Interviewer: The target is the HTH La-type RNA-binding domain of LHP1 from Cryptococcus neoformans var. grubii serotype A: VPNLDPLRFYVLGQVEYYFSMQNLAMDFFLRQQMDSEGWIDIAMIASFNRIKSLTPETSIVRECMILSNYLEVREDKVRLSGAESHRWVLP

The starting minibinder is: SGKSEEEEFKEADKELDKLIEKLSKSKDEETREFAKQIKRLKPFAQFPPLLNTLISIIKDFLKEKAASGSSEEGESN

Predicted complex (target, then binder):
Amino acid sequence: VPNLDPLRFYVLGQVEYYFSMQNLAMDFFLRQQMDSEGWIDIAMIASFNRIKSLTPETSIVRECMILSNYLEVREDKVRLSGAESHRWVLP
Amino acid sequence: SGKSEEEEFKEADKELDKLIEKLSKSKDEETREFAKQIKRLKPFAQFPPLLNTLISIIKDFLKEKAASGSSEEGESN
């Protein structure tokens, strides 16, 4: 059973919002942080004020990202999973 | 044409409510406790992706329960 508590749920929701089509269409700063394969440093995401206000611990942010069906985590990086992984990478 | 975010929210909300009710009526104590945890989180789900994530978590839980508590006629061994 996943570890479900309000803090982790809020972190998960905020992170999934950042990677939503609604946000990515307009969030060029986030897209600029993507490498050519779509990866972003988790620490970069964890440094956002909205996330920091929820937790100072990058490890908690990482744990929350792993719960998402929409995100893929590898070591200290995160990206959209599957076919969407390269969609928002800037040329 | 395409579905609005409000319509997506309502559809996911309805599906989630059905799943929560099903879990809450289970004879299995672990399943009922899981339903309580989901109920505590549901008010915080403010948009469709969060609702869909809860739905996915429930479906994964049910999949794990079926695999471990296999029916006596099914995949059990």

Designer: Every structure and binding outcome here is computed, not measured in an assay.

Interviewer: Is it correct that the p.Asn52Ser mutant, changed in binder helix 3, outperforms the starting design?

Designer: The start has no reliable placement on the target, so Asn52's contacts are unknown. Correct, it is predicted to bind slightly better, and becomes the incumbent. Ser52 only grazes target Asn69, which hardly explains the gain.

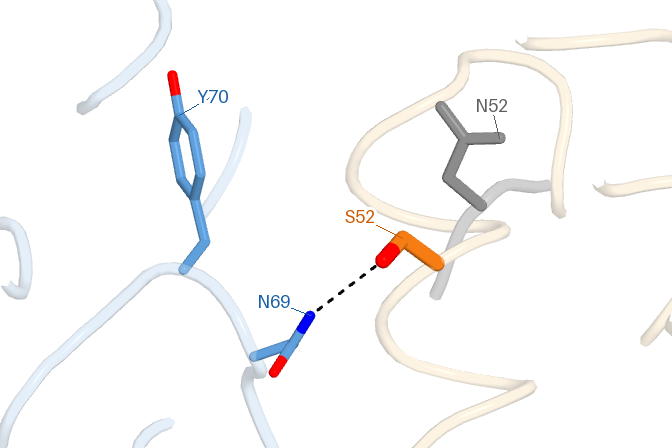
The p.Asn52Ser change beside target Asn69 and Tyr70, with the old side chain gray, the new one orange and target residues blue. Here and below, any dashes link polar atoms that lie close in one sampled model; the text counts only contacts that most of the models share.

Interviewer: Take p.Phe44Met with p.Pro49Gln. In helix 2, Phe44 rests against target Phe9 and Tyr10; in helix 3, Pro49 meets target Tyr70. I need something at least as good as the incumbent. Does this clear that bar?

Designer: Yes, its predicted binding is far better, and both changes stay. Met44 keeps those partners and adds target Pro6, which binder Arg40 now touches too. Gln49 still meets target Tyr70. Flexible methionine may fit the hydrophobic patch better than a rigid ring, but the two changes' effects cannot be separated.

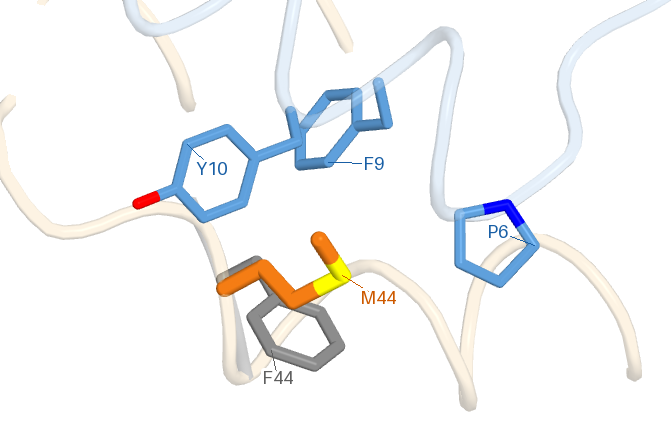
The p.Phe44Met change with target Pro6, Phe9 and Tyr10.

Interviewer: Binder Ser56, in helix 3, touches and hydrogen-bonds to target Asn69. Is p.Ser56Gln expected to enhance or reduce affinity?

Designer: Neither is expected, so the incumbent stands. Gln56 merely brushes target Asn69. Other contacts shift, with binder Glu64 gaining a hydrogen bond to the backbone of target Val1, so gains may offset losses.

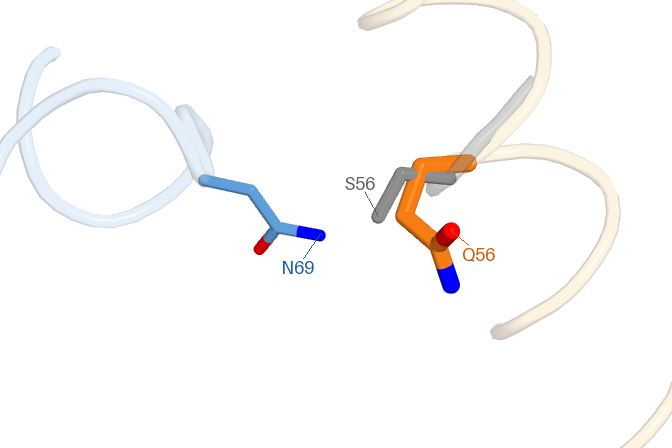
The p.Ser56Gln change with target Asn69.

Interviewer: Binder loop residue Phe47 lies against target Glu16 and Tyr17. In helix 3, Leu50 contacts target Phe9, Leu12 and Gly13, while Thr53 touches target Ser68 and hydrogen-bonds to target Glu16 and the Asn69 backbone. With p.Phe47Met, p.Leu50Thr and p.Thr53Ser as the only differences, would binding remain the same?

Designer: No, it is predicted to increase, and all three carry forward. Met47 and Ser53 preserve their predecessors' contacts. Thr50 keeps target Phe9 and forms side-chain and backbone hydrogen bonds with target Glu16, which binder Gln49 also reaches. Giving that carboxylate a hydroxyl partner plausibly helps, though no change is isolated.

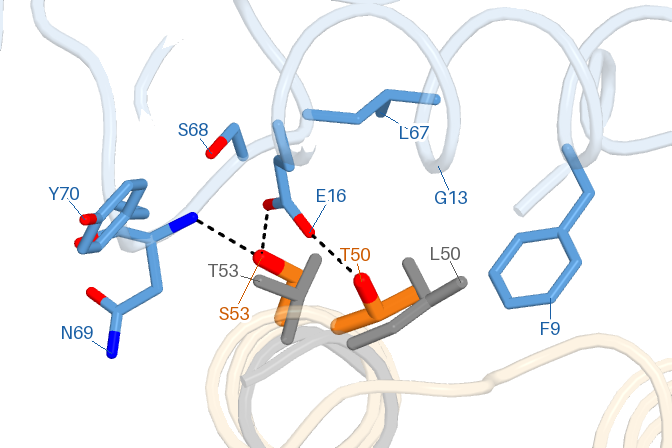
The p.Thr53Ser and p.Leu50Thr changes with target residues including Phe9, Glu16, Ser68 and Asn69.

Interviewer: Consider p.Phe34Trp, p.Leu41Val, p.Ser53His and p.Leu54Met. In helix 2, Phe34 touches target Val1, and Leu41 target Leu4, Pro6 and Phe9. In helix 3, Ser53 bonds to target Glu16 and Asn69, and Leu54 meets target Phe9. Does this raise, lower or preserve binding?

Designer: It lowers predicted binding greatly, so the incumbent remains. The mutant has no dependable bound arrangement to inspect. Histidine may be too bulky for serine's polar site, but any of the four changes could contribute.

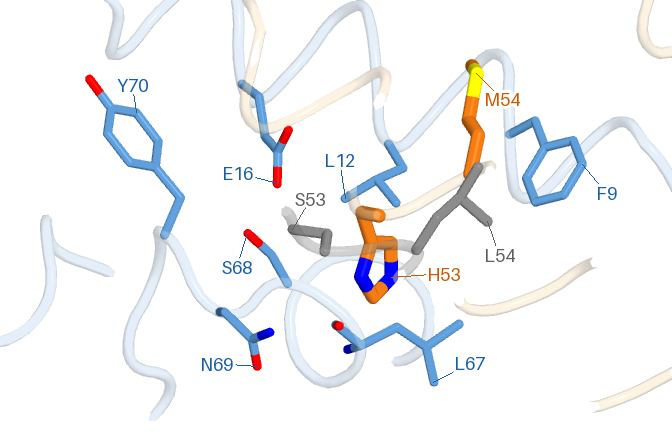
The p.Ser53His and p.Leu54Met changes with target residues including Phe9, Leu12, Glu16 and Asn69.

Interviewer: Now p.Phe34Leu, p.Gln37Thr and p.Arg40Lys in helix 2, with p.Ser68Ala in helix 3. Phe34 contacts target Val1, Gln37 hydrogen-bonds to target Leu4's backbone, and binder Arg40 and Ser68 have no lasting contact. Is it correct that this outperforms the incumbent?

Designer: Correct, by a slight predicted margin, and all four are kept. Leu34 and Thr37 only skim target Val1 and Leu4, respectively, while Lys40 and Ala68 stay unengaged. Binder Ile57 gains target Pro2, but the contacts offer no clear explanation.

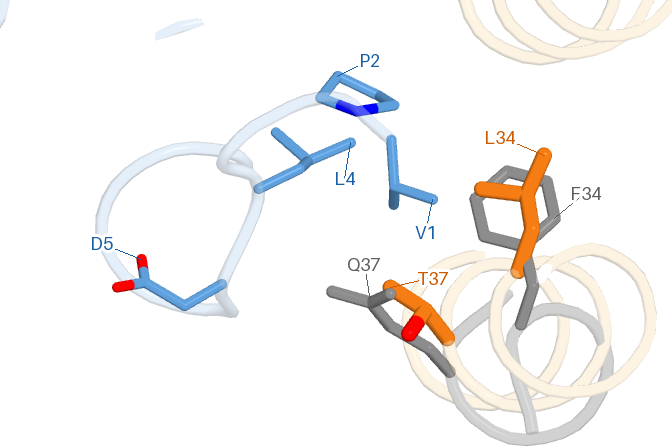
The p.Gln37Thr and p.Phe34Leu changes with target Val1, Pro2, Leu4 and Asp5.

Interviewer: Binder Glu5, in helix 1, has no target partner. Gln49 touches target Glu16 and Tyr70, and Thr50 meets target Phe9 and bonds to Glu16. Does a mutant with p.Glu5Ser, p.Gln49Tyr and p.Thr50His at least match the incumbent?

Designer: No, it is predicted to fall far short and is dropped. Ser5 stays unengaged, Tyr49 moves to target Gly13 and Tyr17, and His50 lies on target Phe9 and Tyr10. Position 50's hydrogen bonds disappear, and binder Ala45 and Met47 lose their packing. The larger rings may push the binder into a poorer orientation.

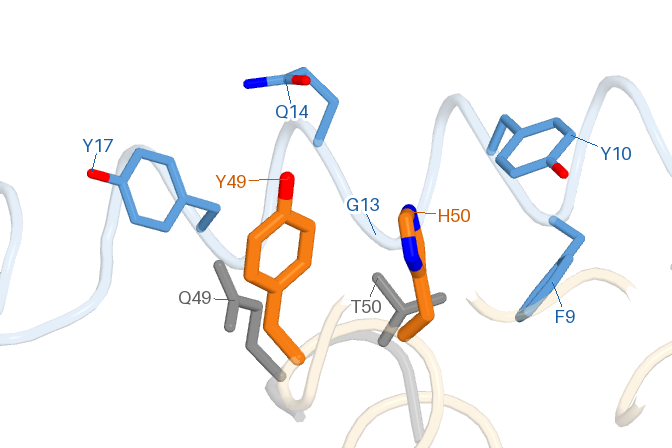
The p.Gln49Tyr and p.Thr50His changes, with the old binder overlaid on the new pose, near target Phe9, Tyr10, Gly13, Gln14 and Tyr17.

Interviewer: Neither binder Lys42, in helix 2, nor Ser70, in a loop, consistently touches the target. Are p.Lys42Ala and p.Ser70Glu together expected to enhance or reduce affinity?

Designer: They are expected to reduce it, so neither stays. The new residues make no lasting contact either, although binder Gln49 leaves target Glu16 and bonds to target Asn69. The added net negative charge might matter, but the contacts leave the cause open.

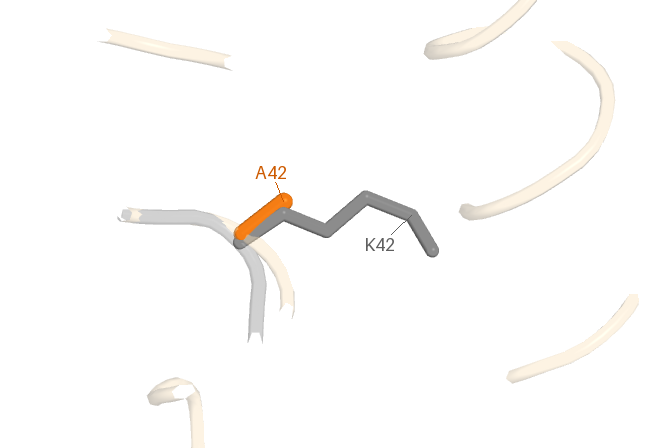
The p.Lys42Ala change, with no target residue near enough to draw.

Interviewer: Binder Leu41 sits against target Leu4, Pro6 and Phe9. In the binder loop, Ala45 touches target Phe9, and Met47 target Glu16 and Tyr17. Would binding stay the same with just p.Leu41Asp, p.Ala45Arg and p.Met47Tyr?

Designer: No, predicted binding decreases sharply, and the incumbent holds. No trustworthy placement emerges. Burying charged groups against a hydrophobic patch is usually costly, which makes Asp41 and Arg45 suspects without clearing Tyr47.

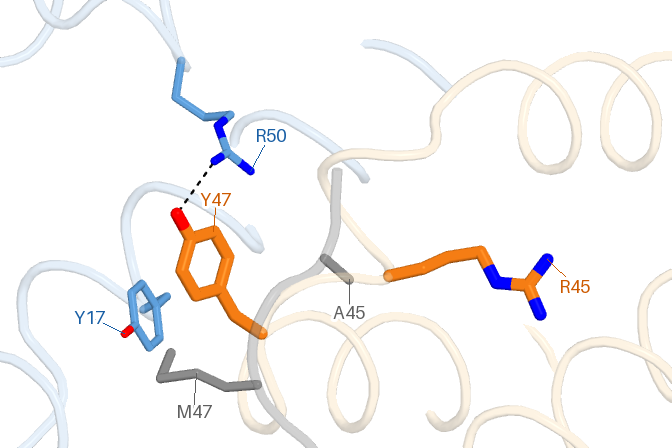
The p.Met47Tyr and p.Ala45Arg changes, with the old binder overlaid on the new pose, near target Tyr17 and Arg50.

Interviewer: Consider p.Glu8Lys and p.Ala12Tyr in helix 1, p.Met44Phe in helix 2 and p.Lys59Arg in helix 3. Only Met44 steadily contacts the target, at Pro6, Phe9 and Tyr10. Is binding raised, lowered or preserved?

Designer: Slightly lowered in the prediction, so none is kept. Phe44 retains only target Phe9, and the other three remain off the interface. This again suggests that methionine covers the patch better, although the accompanying changes blur the comparison.

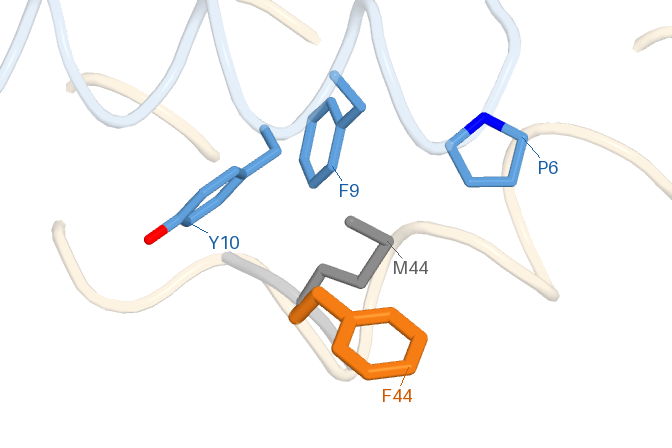
The p.Met44Phe change with target Pro6, Phe9 and Tyr10.

Interviewer: Alone, p.Leu41Val shortens the side chain touching target Leu4, Pro6 and Phe9. Is it correct that this mutant outperforms the incumbent?

Designer: Incorrect; predicted performance is on par, and Leu41 stays. Val41 reaches only target Phe9, but binder Thr37 settles against target Leu4, perhaps compensating. A smaller hydrophobic residue seems tolerated, so valine alone probably does not explain the large loss in the earlier mutant containing it.

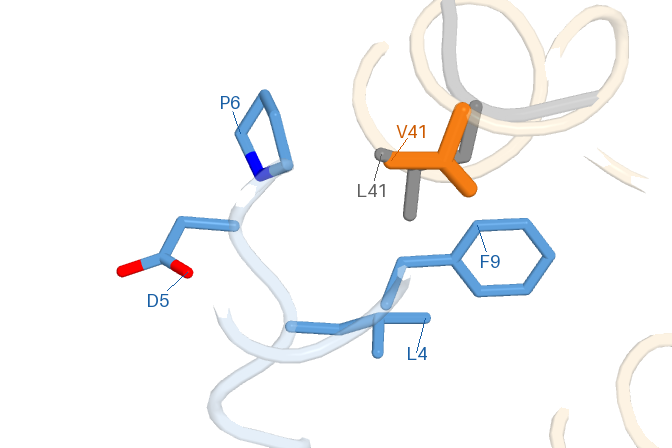
The p.Leu41Val change with target Leu4, Asp5, Pro6 and Phe9.

Interviewer: Take p.Thr31Val, p.Met44Leu, p.Met47Arg and p.Ser53Thr. Thr31, in helix 2, lacks a target partner. Met44 covers target Pro6, Phe9 and Tyr10; Met47 meets target Glu16 and Tyr17; Ser53 hydrogen-bonds to target Glu16, Ser68 and Asn69. Does this clear the incumbent's bar?

Designer: No, its predicted binding falls far short, and it is set aside. Val31 stays unengaged, Leu44 misses target Tyr10, and Arg47 trades packing for a hydrogen bond to target Gln22. Thr53 keeps bonds to target Glu16 and the Asn69 backbone, and presses against target Leu12 and Ser68. Binder Thr50 loses its bonds to target Glu16, so a disturbed polar network may share the blame with lost packing.

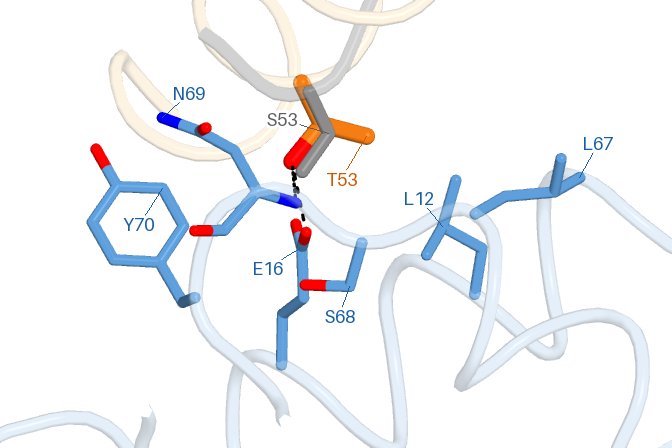
The p.Ser53Thr change with target residues including Leu12, Glu16, Ser68 and Asn69.

Interviewer: Binder Ser4 lies in a loop without persistent target contact. Is p.Ser4Thr expected to enhance or reduce affinity?

Designer: It is expected to do neither, and Ser4 remains. Thr4 is also off the interface, and shifts elsewhere, such as binder Ile57 moving from target Pro2 to Leu67, apparently matter little.

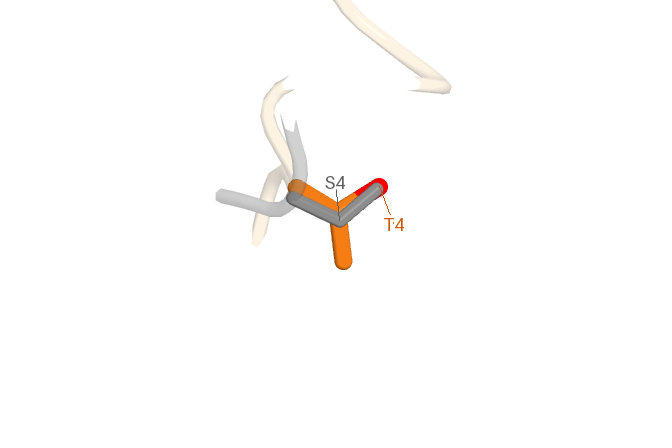
The p.Ser4Thr change, with no target residue near enough to draw.

Interviewer: Binder Thr37 grazes target Leu4, Thr50 meets target Phe9 and bonds to Glu16, and Ser53 bonds to target Glu16, Ser68 and Asn69. If p.Thr37Gln, p.Thr50Gln and p.Ser53Thr were the only differences, would binding remain the same?

Designer: No, a large decrease is predicted, so the incumbent stays. Gln37 gains hydrogen bonds to the backbone of target Pro2 and Leu4, but Gln50 keeps only target Phe9. Thr53 touches target Leu12 and bonds only to target Glu16. Binder Met47 loses both partners, and Met44 loses target Tyr10. Extra bonds at the edge seemingly cannot repay these central losses.

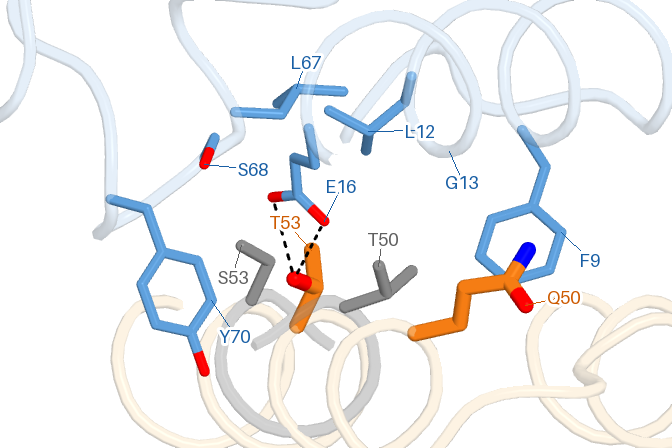
The p.Ser53Thr and p.Thr50Gln changes with target residues including Phe9, Leu12, Glu16 and Ser68.

Interviewer: Which design is best overall?

Designer: The incumbent carrying p.Phe34Leu, p.Gln37Thr, p.Arg40Lys, p.Phe44Met, p.Phe47Met, p.Pro49Gln, p.Leu50Thr, p.Asn52Ser, p.Thr53Ser and p.Ser68Ala. It is predicted to bind far better than the start, with a confidently modelled interface. Its sequence is: SGKSEEEEFKEADKELDKLIEKLSKSKDEETRELAKTIKKLKPMAQMPQTLSSLISIIKDFLKEKAAAGSSEEGESN

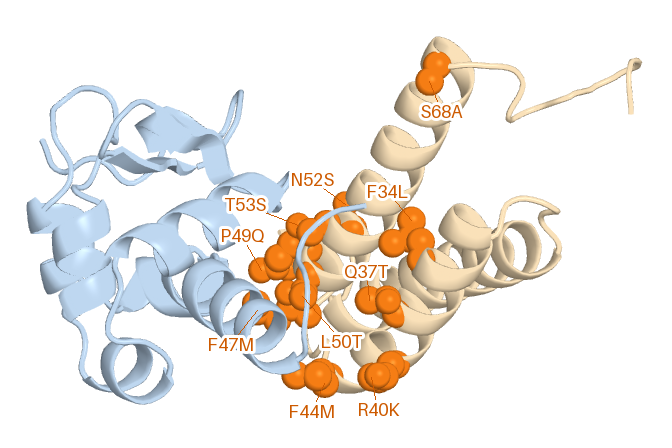
The whole final complex, with the target pale blue, the binder pale orange and side chains that differ from the start as orange spheres.

Interviewer: What does this target want from a binder?

Designer: The predictions favor hydrophobic cover around target Phe9, supplied by binder Leu41, Met44, Ala45 and Leu54. Valine also serves at 41. Methionine appears to suit 44, spanning target Pro6, Phe9 and Tyr10, and 47, lying against target Glu16 and Tyr17.

They also favor small hydroxyl side chains at binder 50 and 53: threonine and serine both bond to target Glu16, and serine reaches target Ser68 and Asn69 too. Alongside, binder Gln49 meets target Tyr70, and binder Ser52 bonds to target Asn69.

They disfavor mutants with charges at binder 41 and 45, rings at 49 and 50, or larger residues at 50 and 53, though those lessons come from combined changes. Above all, they argue against trading the hydrogen bonds around target Glu16 for extra contacts at the edge.